The target is a winged helix-turn-helix domain-containing protein from Planctomycetota, possibly one domain of it: MATAVPTSCVTHIGDTAGIVWQILSKSGPMSMAMLVKVVGEPRDSVMQALGWLAREDKICIDEEGRRRTVSLKRP

The starting binder is a nanobody, numbered straight along its chain: QVQLVESGGGLVQSGDSLRLSCTASGRFSSLTINGWYRQAPGKRRELVADILSRYYITYADSVKGRFTISRDNTKDTVYLQMNSLKPEDTAVYYCNAYNFREEEHYWGKGTQVTVSS

The predicted pose of the binder on its target:
Amino acid sequence: MATAVPTSCVTHIGDTAGIVWQILSKSGPMSMAMLVKVVGEPRDSVMQALGWLAREDKICIDEEGRRRTVSLKRP
Amino acid sequence: QVQLVESGGGLVQSGDSLRLSCTASGRFSSLTINGWYRQAPGKRRELVADILSRYYITYADSVKGRFTISRDNTKDTVYLQMNSLKPEDTAVYYCNAYNFREEEHYWGKGTQVTVSS
Repeated sequence: MATAVPTSCVTHIGDTAGIVWQILSKSGPMSMAMLVKVVGEPRDSVMQALGWLAREDKICIDEEGRRRTVSLKRP
Repeated sequence: QVQLVESGGGLVQSGDSLRLSCTASGRFSSLTINGWYRQAPGKRRELVADILSRYYITYADSVKGRFTISRDNTKDTVYLQMNSLKPEDTAVYYCNAYNFREEEHYWGKGTQVTVSS
């Protein structure tokens, strides 16, 4: 049986969360649409990473009308 | 032992080019090499270029148009192509990686770039 060993959920989501964290650290607040674009991963992967960061209490997602803005909580 | 390995530095003349490379070796797991910093004598370490994703690349103003950062994901190697080198580019160049889960930066030992007039 030829089996591809899948990347673990923790590894994949954690790696994407690291990219998101670092981009927000440099850019400051960013719209959710732009964040997905600049991260360069599938939208679902970025949403999983945002869930990880939110569980770690590291981000805010603020709504202004129909726009959502993602920002880091204060270090 | 876990190390970031820089290569490609040297002594060159003003106007020359160099290409630096950085590869993770050893037991690095889930580390992403972010890019390059440099430190000249008596100065603070400063960002030269980083590549956080293929769509998010940052350059210091002093190197824009002259330096190009790129990544070869198949080998987890990050390159810095340095063209039109100037004496003020003289510094030790360090590559940097960040481990988000441990919240730690990792640095290479650095490679000296010296640009004579």

Winged helix-turn-helix domains are commonly found in DNA-binding proteins. The nanobody's site here is mostly helical, running from V10 to K26 and on through V38 and V39, with W52, L53 and E56 alongside and G40, E41 and K58 in loops. It mixes greasy side chains (I19, I23, V38, V39, W52) with positive ones (K26, K58).

In the starting design, binder L52, Y56 and F100 cover greasy parts of that surface, while D50 pairs with target K26 and E103 with target K58. Structures and rankings alike are computed here, not measured, so any effect on binding is a prediction. Each mutant is compared with the incumbent, the best design so far.

## Y55L

Binder Y55, in CDR2, rests against target V38 and G40. What happens when leucine, greasy but neither aromatic nor polar, takes its place?

The mutant ranks lower, and the incumbent stays. The model settles on no reliable placement for L55, so its contacts can't be read. A likely reason is that leucine loses tyrosine's ring and its polar group together.

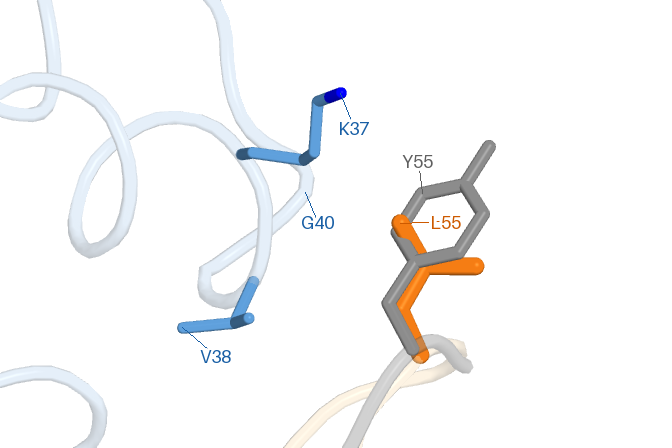
Y55L, with the old side chain in gray, the new one in orange and target K37, V38 and G40 in blue. The close-ups each come from a single predicted structure, whose polar contacts are dashed; the text follows the consensus of the predictions, so the two can differ.

## S30Y

S30, in CDR1, only grazes target T11 and D15. Does a large aromatic side chain find more to do there?

Predicted affinity hardly moves, and the incumbent stays. Y30 now lies against target G14 and W52, and neighboring S29 gains a hydrogen bond to T11. The extra contact is plausible for an aromatic ring beside a tryptophan, but the contacts don't explain why it brings no gain.

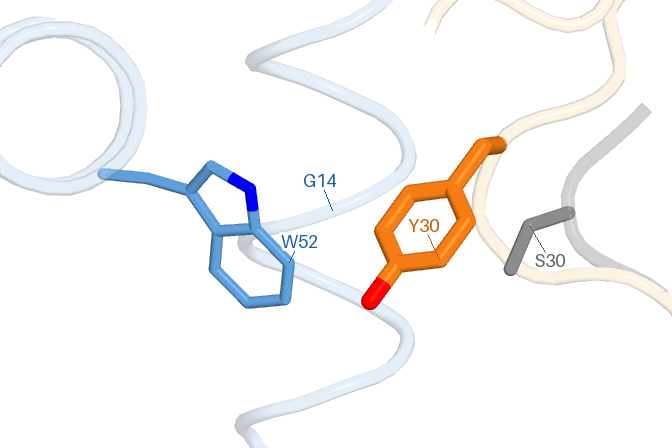
S30Y, with the old binder laid onto the new pose, beside target G14 and W52.

## Y55N

Back to Y55 and its contacts with target V38 and G40. Can asparagine, small and polar, stand in for the ring?

It ranks about level with the incumbent, which is kept. N55 still touches V38, and its side chain hydrogen-bonds to the backbone of K37; binder Y56 also gains a hydrogen bond to S27. The new polar contacts probably make up for the lost ring, something leucine could not offer.

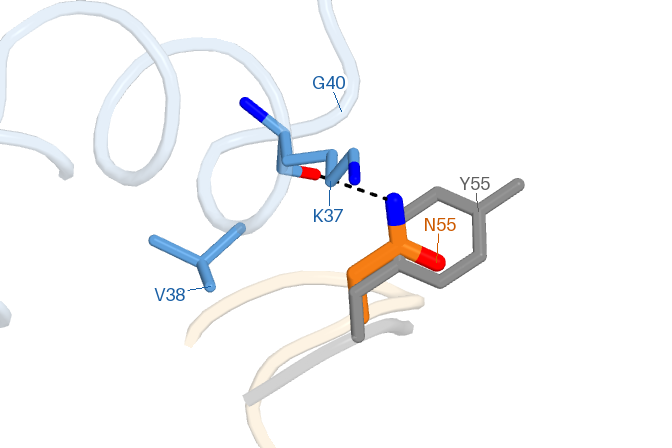
Y55N near target K37, V38 and G40.

## S30A, D50L, Y56W

Three swaps come together. S30 grazes T11 and D15, D50 forms a salt bridge with target K26, and Y56 lies against I23, K26, S27 and V38. How does the interface fare with alanine, leucine and tryptophan instead?

The trio is computed to be strongly unfavorable, so the incumbent stays. None of the new side chains has a trustworthy position. Losing the negative charge opposite K26 may well contribute, but the three swaps can't be separated.

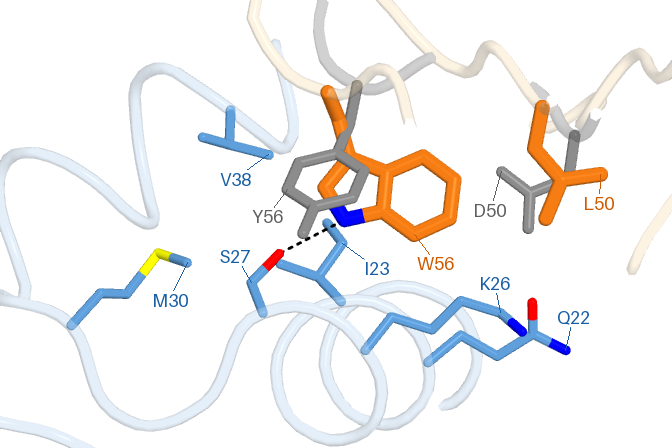
Y56W and D50L, with target Q22, I23, K26, S27, M30 and V38.

## L52R, Y98H, R101I

L52 covers target Q22 and I23, Y98 leans on Q22, and R101 just reaches V10. What if they become arginine, histidine and isoleucine?

This mutant ranks far lower, leaving the incumbent in place. The model gives no dependable contacts for any of the three. One plausible factor is R52, which brings positive charge to a greasy patch that also holds K26, though the other two swaps may share the blame.

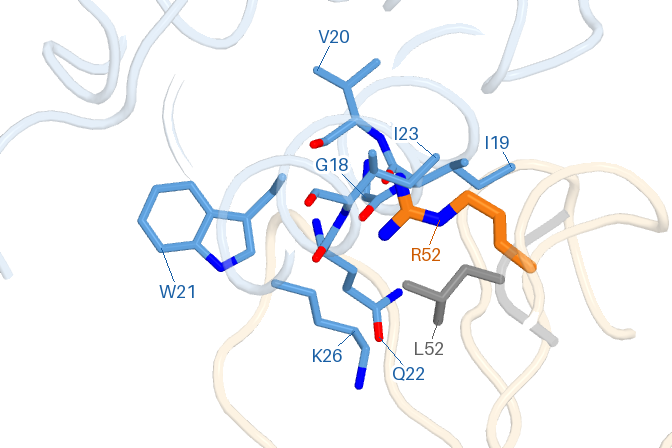
L52R, laid onto the earlier design's pose, with target G18, I19, V20, W21, Q22, I23 and K26.

## Y55R

Position 55 accepted asparagine without much change. Will it also take arginine, which is polar too, but long and positively charged, in place of the tyrosine on V38 and G40?

Predicted affinity falls, and the incumbent is retained. R55 has no well-defined position. Its charge is the likely trouble, since target K37 is close by and also positive.

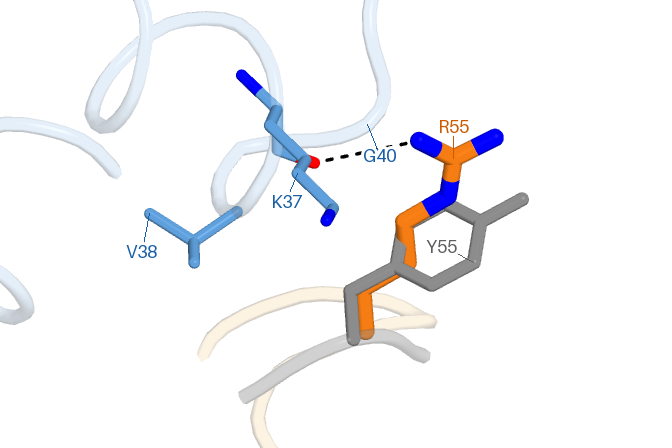
Y55R near target K37, V38 and G40.

## S53D

The side chain of S53 hydrogen-bonds to the backbone of target V38, and the residue also sits against V39. Aspartate is only a little larger, but negatively charged. Does the site tolerate it?

It is computed to be strongly unfavorable, and the incumbent stands. No reliable contacts are predicted for D53. A likely reason is that a charge is costly to bury beside valines.

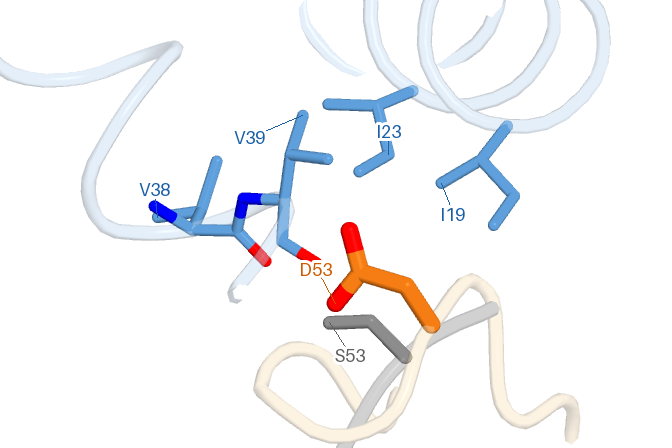
S53D, laid onto the earlier design's pose, with target I19, I23, V38 and V39.

## N34D, Y56R, Y98F

N34 hydrogen-bonds to target Q22, Y98 leans on the same residue, and Y56 covers I23, K26, S27 and V38. What follows from aspartate, phenylalanine and arginine at 34, 98 and 56?

The mutant drops far down the ranking, and the incumbent is kept. The new side chains can't be placed with confidence. R56 would put positive charge near K26, which probably hurts, but nothing here isolates it from its companions.

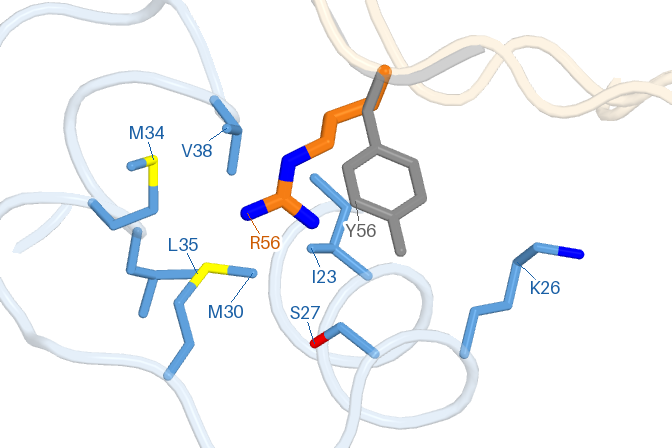
Y56R, laid onto the earlier design's pose, with target I23, K26, S27, M30, M34, L35 and V38.

## Y56D

Now Y56 changes alone. Aspartate has the opposite charge to target K26, but it gives up the ring that touches I23, S27 and V38 as well. Which matters more?

Predicted affinity falls sharply, so the incumbent remains. D56 has no clear pose. Attraction to K26 seems not to repay the lost aromatic cover over I23 and V38.

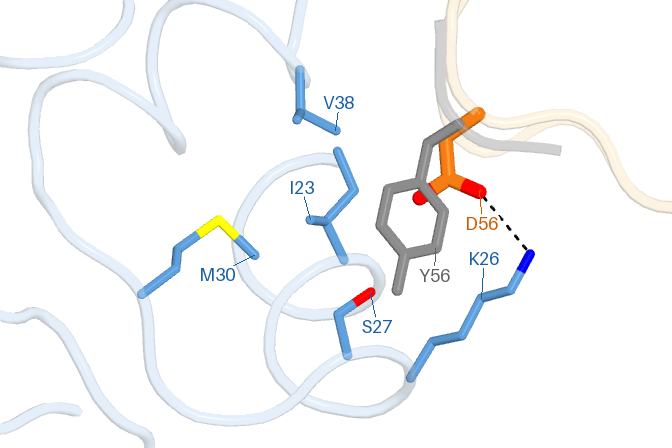
Y56D, with target I23, K26, S27, M30 and V38.

## L52E, Y56D, R101W

The same aspartate returns in company. L52, on Q22 and I23, becomes glutamate, and R101, which barely reaches V10, becomes tryptophan. Can the additions change the picture?

They leave the mutant ranking lower than the incumbent, which is kept. The nanobody is modelled in a different pose: E52 now pairs with target R74, hydrogen-bonds to its backbone and touches K73, W101 lies on S25 and K26, and D56 has no lasting contact. Opposite charges probably draw E52 to its new partners, but the shift means the result says little about any one position.

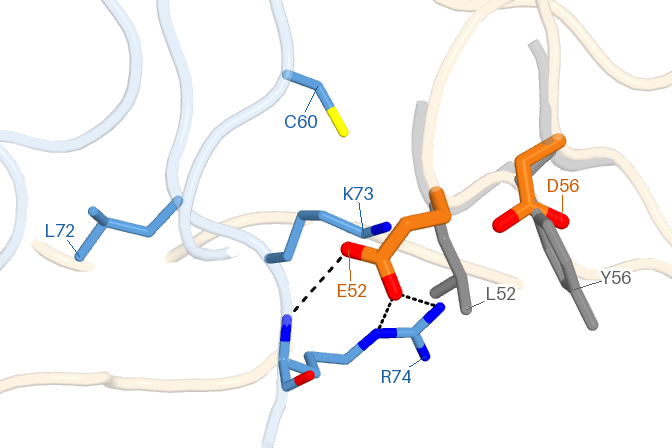
L52E and Y56D, with the old binder laid onto the new pose, near target C60, L72, K73 and R74.

## L52F

L52 touches target Q22 and I23. Phenylalanine is greasy too, but bulkier and flat. Is greasiness enough?

Evidently not in the model: this swap ranks far lower, and the incumbent holds. F52 has no settled position. Its size is the likely problem, as polarity has barely changed.

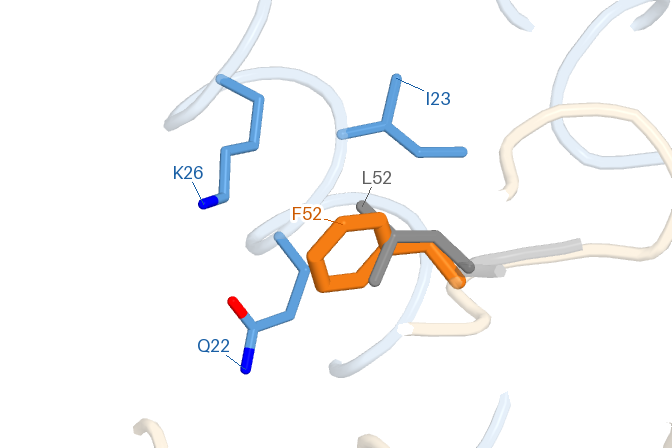
L52F, with target Q22, I23 and K26.

## Y56A, T58W, F100Q

F100, in CDR3, has broad contacts with target A17, G18, W21, W52, L53 and K58. Y56 covers I23, K26, S27 and V38, and T58 touches K26. What if F100 becomes glutamine, Y56 alanine and T58 tryptophan?

Predicted affinity falls, and the incumbent stays. None of the three new residues is placed reliably. Two aromatic side chains have gone from greasy surfaces, a plausible cost, though the share of each swap is unknown.

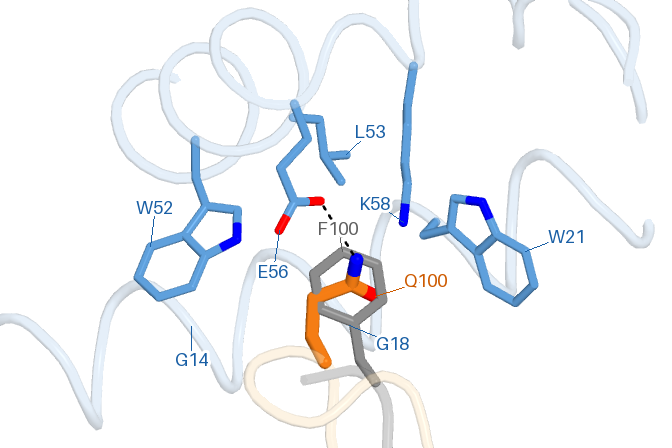
F100Q, with target G14, G18, W21, W52, L53, E56 and K58.

## N34Y

N34 hydrogen-bonds to target Q22. Tyrosine is much larger and aromatic. Is that hydrogen bond worth more than the new bulk?

The model favors the bulk: this mutant ranks far higher and becomes the incumbent. Y34 itself makes no steady contact with the target. Instead, nearby L31 now lies against H12, D15 and I19. The benefit may therefore be indirect, through the shape of CDR1, but the contacts don't settle it.

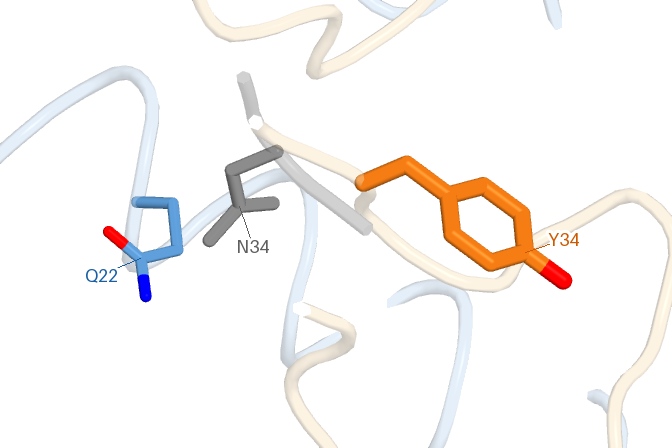
N34Y beside target Q22.

## L52I, Y56F, T58N

In the new incumbent, L52 touches Q22, I23 and K26, Y56 touches I23, K26 and V38, and T58 touches K26. How do three milder swaps fare, to isoleucine, phenylalanine and asparagine?

Together they are computed to be favorable, and this mutant is the new incumbent. I52 keeps the old contacts and adds I19; F56 keeps its own and adds S27; N58 only grazes K26. Better greasy cover is the likely reason, though the credit can't be divided among the three.

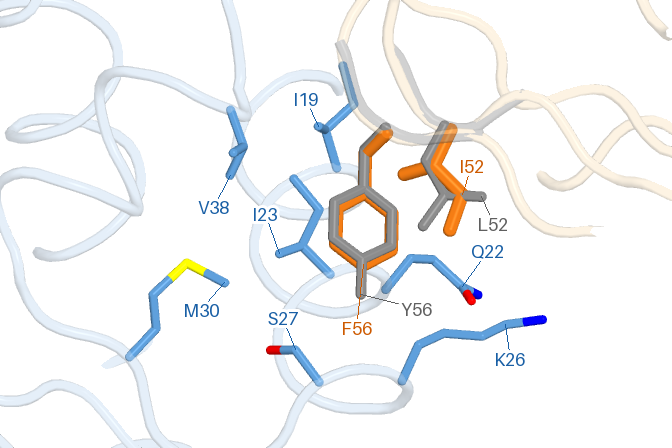
Y56F and L52I, with target I19, Q22, I23, K26, S27, M30 and V38.

## R101S

In the current incumbent, R101 lies along target T11, G14 and W52. Can small, polar serine do as well?

It ranks lower, and the incumbent stays. S101 still touches T11 and hydrogen-bonds to D15 through both side chain and backbone, while the backbone of F100 also bonds to D15. But S29 loses its hydrogen bond to D15, and F100 comes away from A17 and W21. The likely reason is that the new polar contacts don't repay the lost packing.

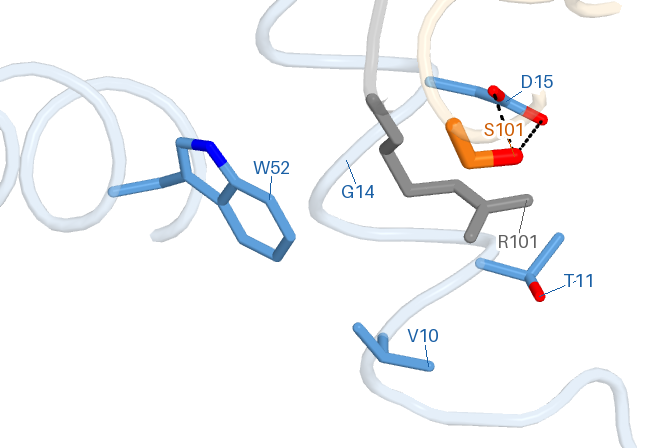
R101S, with target V10, T11, G14, D15 and W52.

## T32S, S53T, Y55N

T32 has no steady contact with the target. S53 bonds to the V38 backbone and touches V39, and Y55 lies on V38 and G40. Do these three modest swaps add up to anything?

They add up to a lower rank, so the incumbent is kept. T53 preserves the contacts of S53, and N55 trades G40 for a hydrogen bond to the K37 backbone. Farther away, F100 loses A17 and L53, and R101 loses W52. That lost packing probably matters, but the contacts don't show which swap causes it.

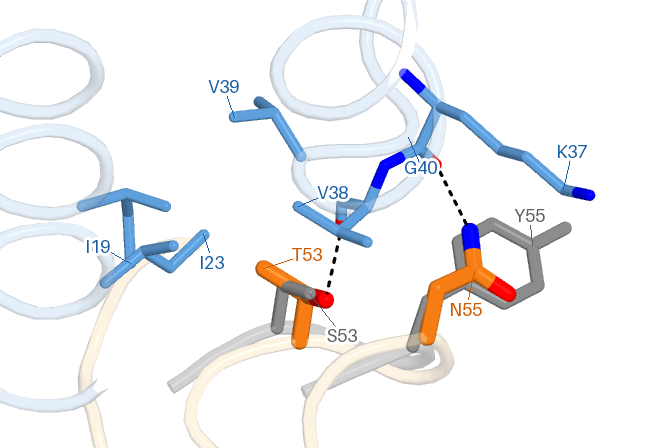
S53T and Y55N, with target I19, I23, K37, V38, V39 and G40.

## S29N

S29 hydrogen-bonds to target D15. Asparagine is also polar and uncharged, but longer. Does the extra length matter?

Hardly: the mutant ranks about level, and the incumbent stays. N29 keeps the hydrogen bond to D15, which probably explains the even result.

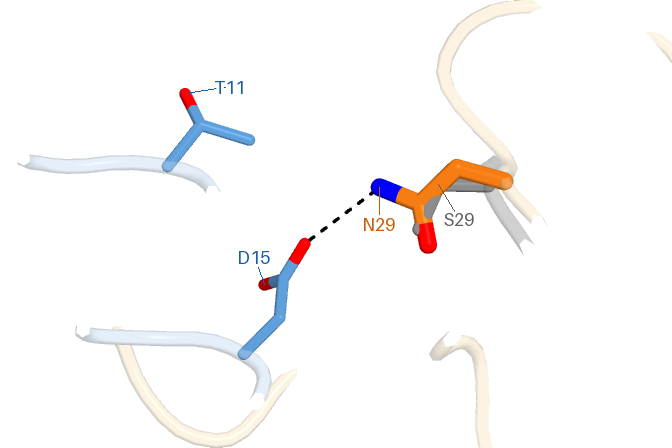
S29N, with target T11 and D15.

## S53T, Y55N, E103R

Threonine and asparagine return at 53 and 55, in place of the serine on V38 and V39 and the tyrosine on V38 and G40. With them comes a charge reversal: E103, paired with target K58, becomes arginine. Can a positive side chain find another partner?

It does, yet predicted affinity falls and the incumbent remains. R103 pairs with target E56 but sits close to K58, a like charge. T53 keeps its bond to the V38 backbone and adds I19, while N55 bonds to the K37 backbone. Repulsion from K58 is a likely cost, though not an isolated one.

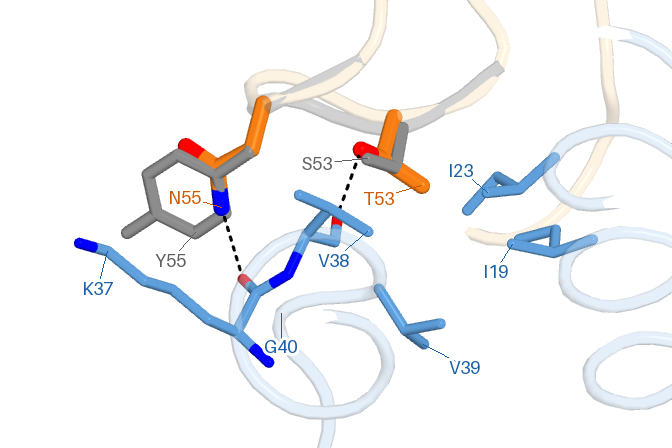
S53T and Y55N, with target I19, I23, K37, V38, V39 and G40.

## T32S, S53T, E103R

This time Y55 is left alone, while serine replaces T32, which has no steady contact, and threonine and arginine again replace S53 and E103. Does keeping the tyrosine rescue the charge reversal?

No, the mutant still ranks lower, and the incumbent stands. T53 holds the contacts of S53, but R103 is left near K58 with no salt bridge. Like charges again offer a plausible reason, with the same caution about swaps made together.

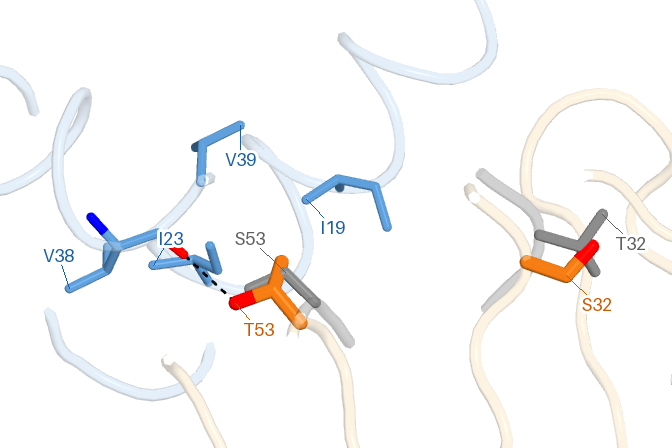
S53T and T32S, with target I19, I23, V38 and V39.

## The design that remains

The best design carries N34Y, L52I, Y56F and T58N, and it ranks far higher than the start: QVQLVESGGGLVQSGDSLRLSCTASGRFSSLTIYGWYRQAPGKRRELVADIISRYFINYADSVKGRFTISRDNTKDTVYLQMNSLKPEDTAVYYCNAYNFREEEHYWGKGTQVTVSS

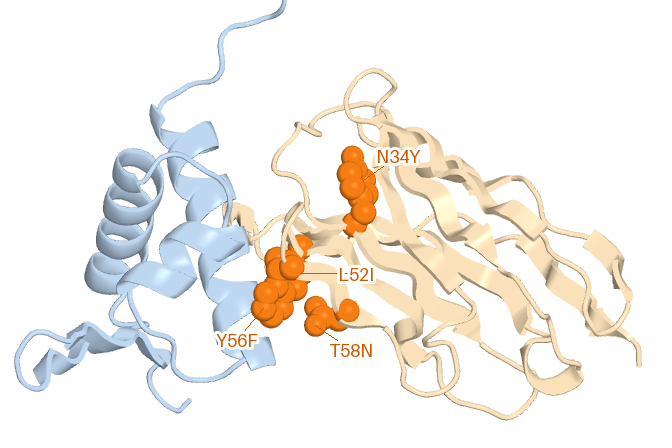
The whole final complex, with the target in pale blue, the binder in pale orange and the side chains that differ from the start as orange spheres.

## What this target wants from a binder

The predictions favor greasy side chains of the right shape over the helical surface. Position 56 appears to want a tyrosine or phenylalanine ring over I23 and V38: aspartate alone fares far worse, and phenylalanine belongs to a successful trio. Position 52 suits leucine or isoleucine, while phenylalanine seems too bulky. F100 fills the patch around A17, G18, W21 and L53, though its replacement was tried only alongside other swaps.

Charge should complement the target's lysines. D50 faces K26 and E103 faces K58, and mutants without these acids rank lower, always with other swaps present. Acid is no cure-all, however: it is unfavorable at 53, where small, uncharged serine bonds to the V38 backbone. Threonine there keeps that bond, but has appeared only in lower-ranked combinations.

Around the edge, position 55 takes tyrosine or, on its own in the starting design, asparagine, but not leucine or arginine. At 29, serine and asparagine do equally well, both reaching D15 with a polar group. R101 is better kept than cut to serine. Tyrosine at 34 gives the largest single gain, apparently without touching the target, a reminder that a swap can work through its neighbors.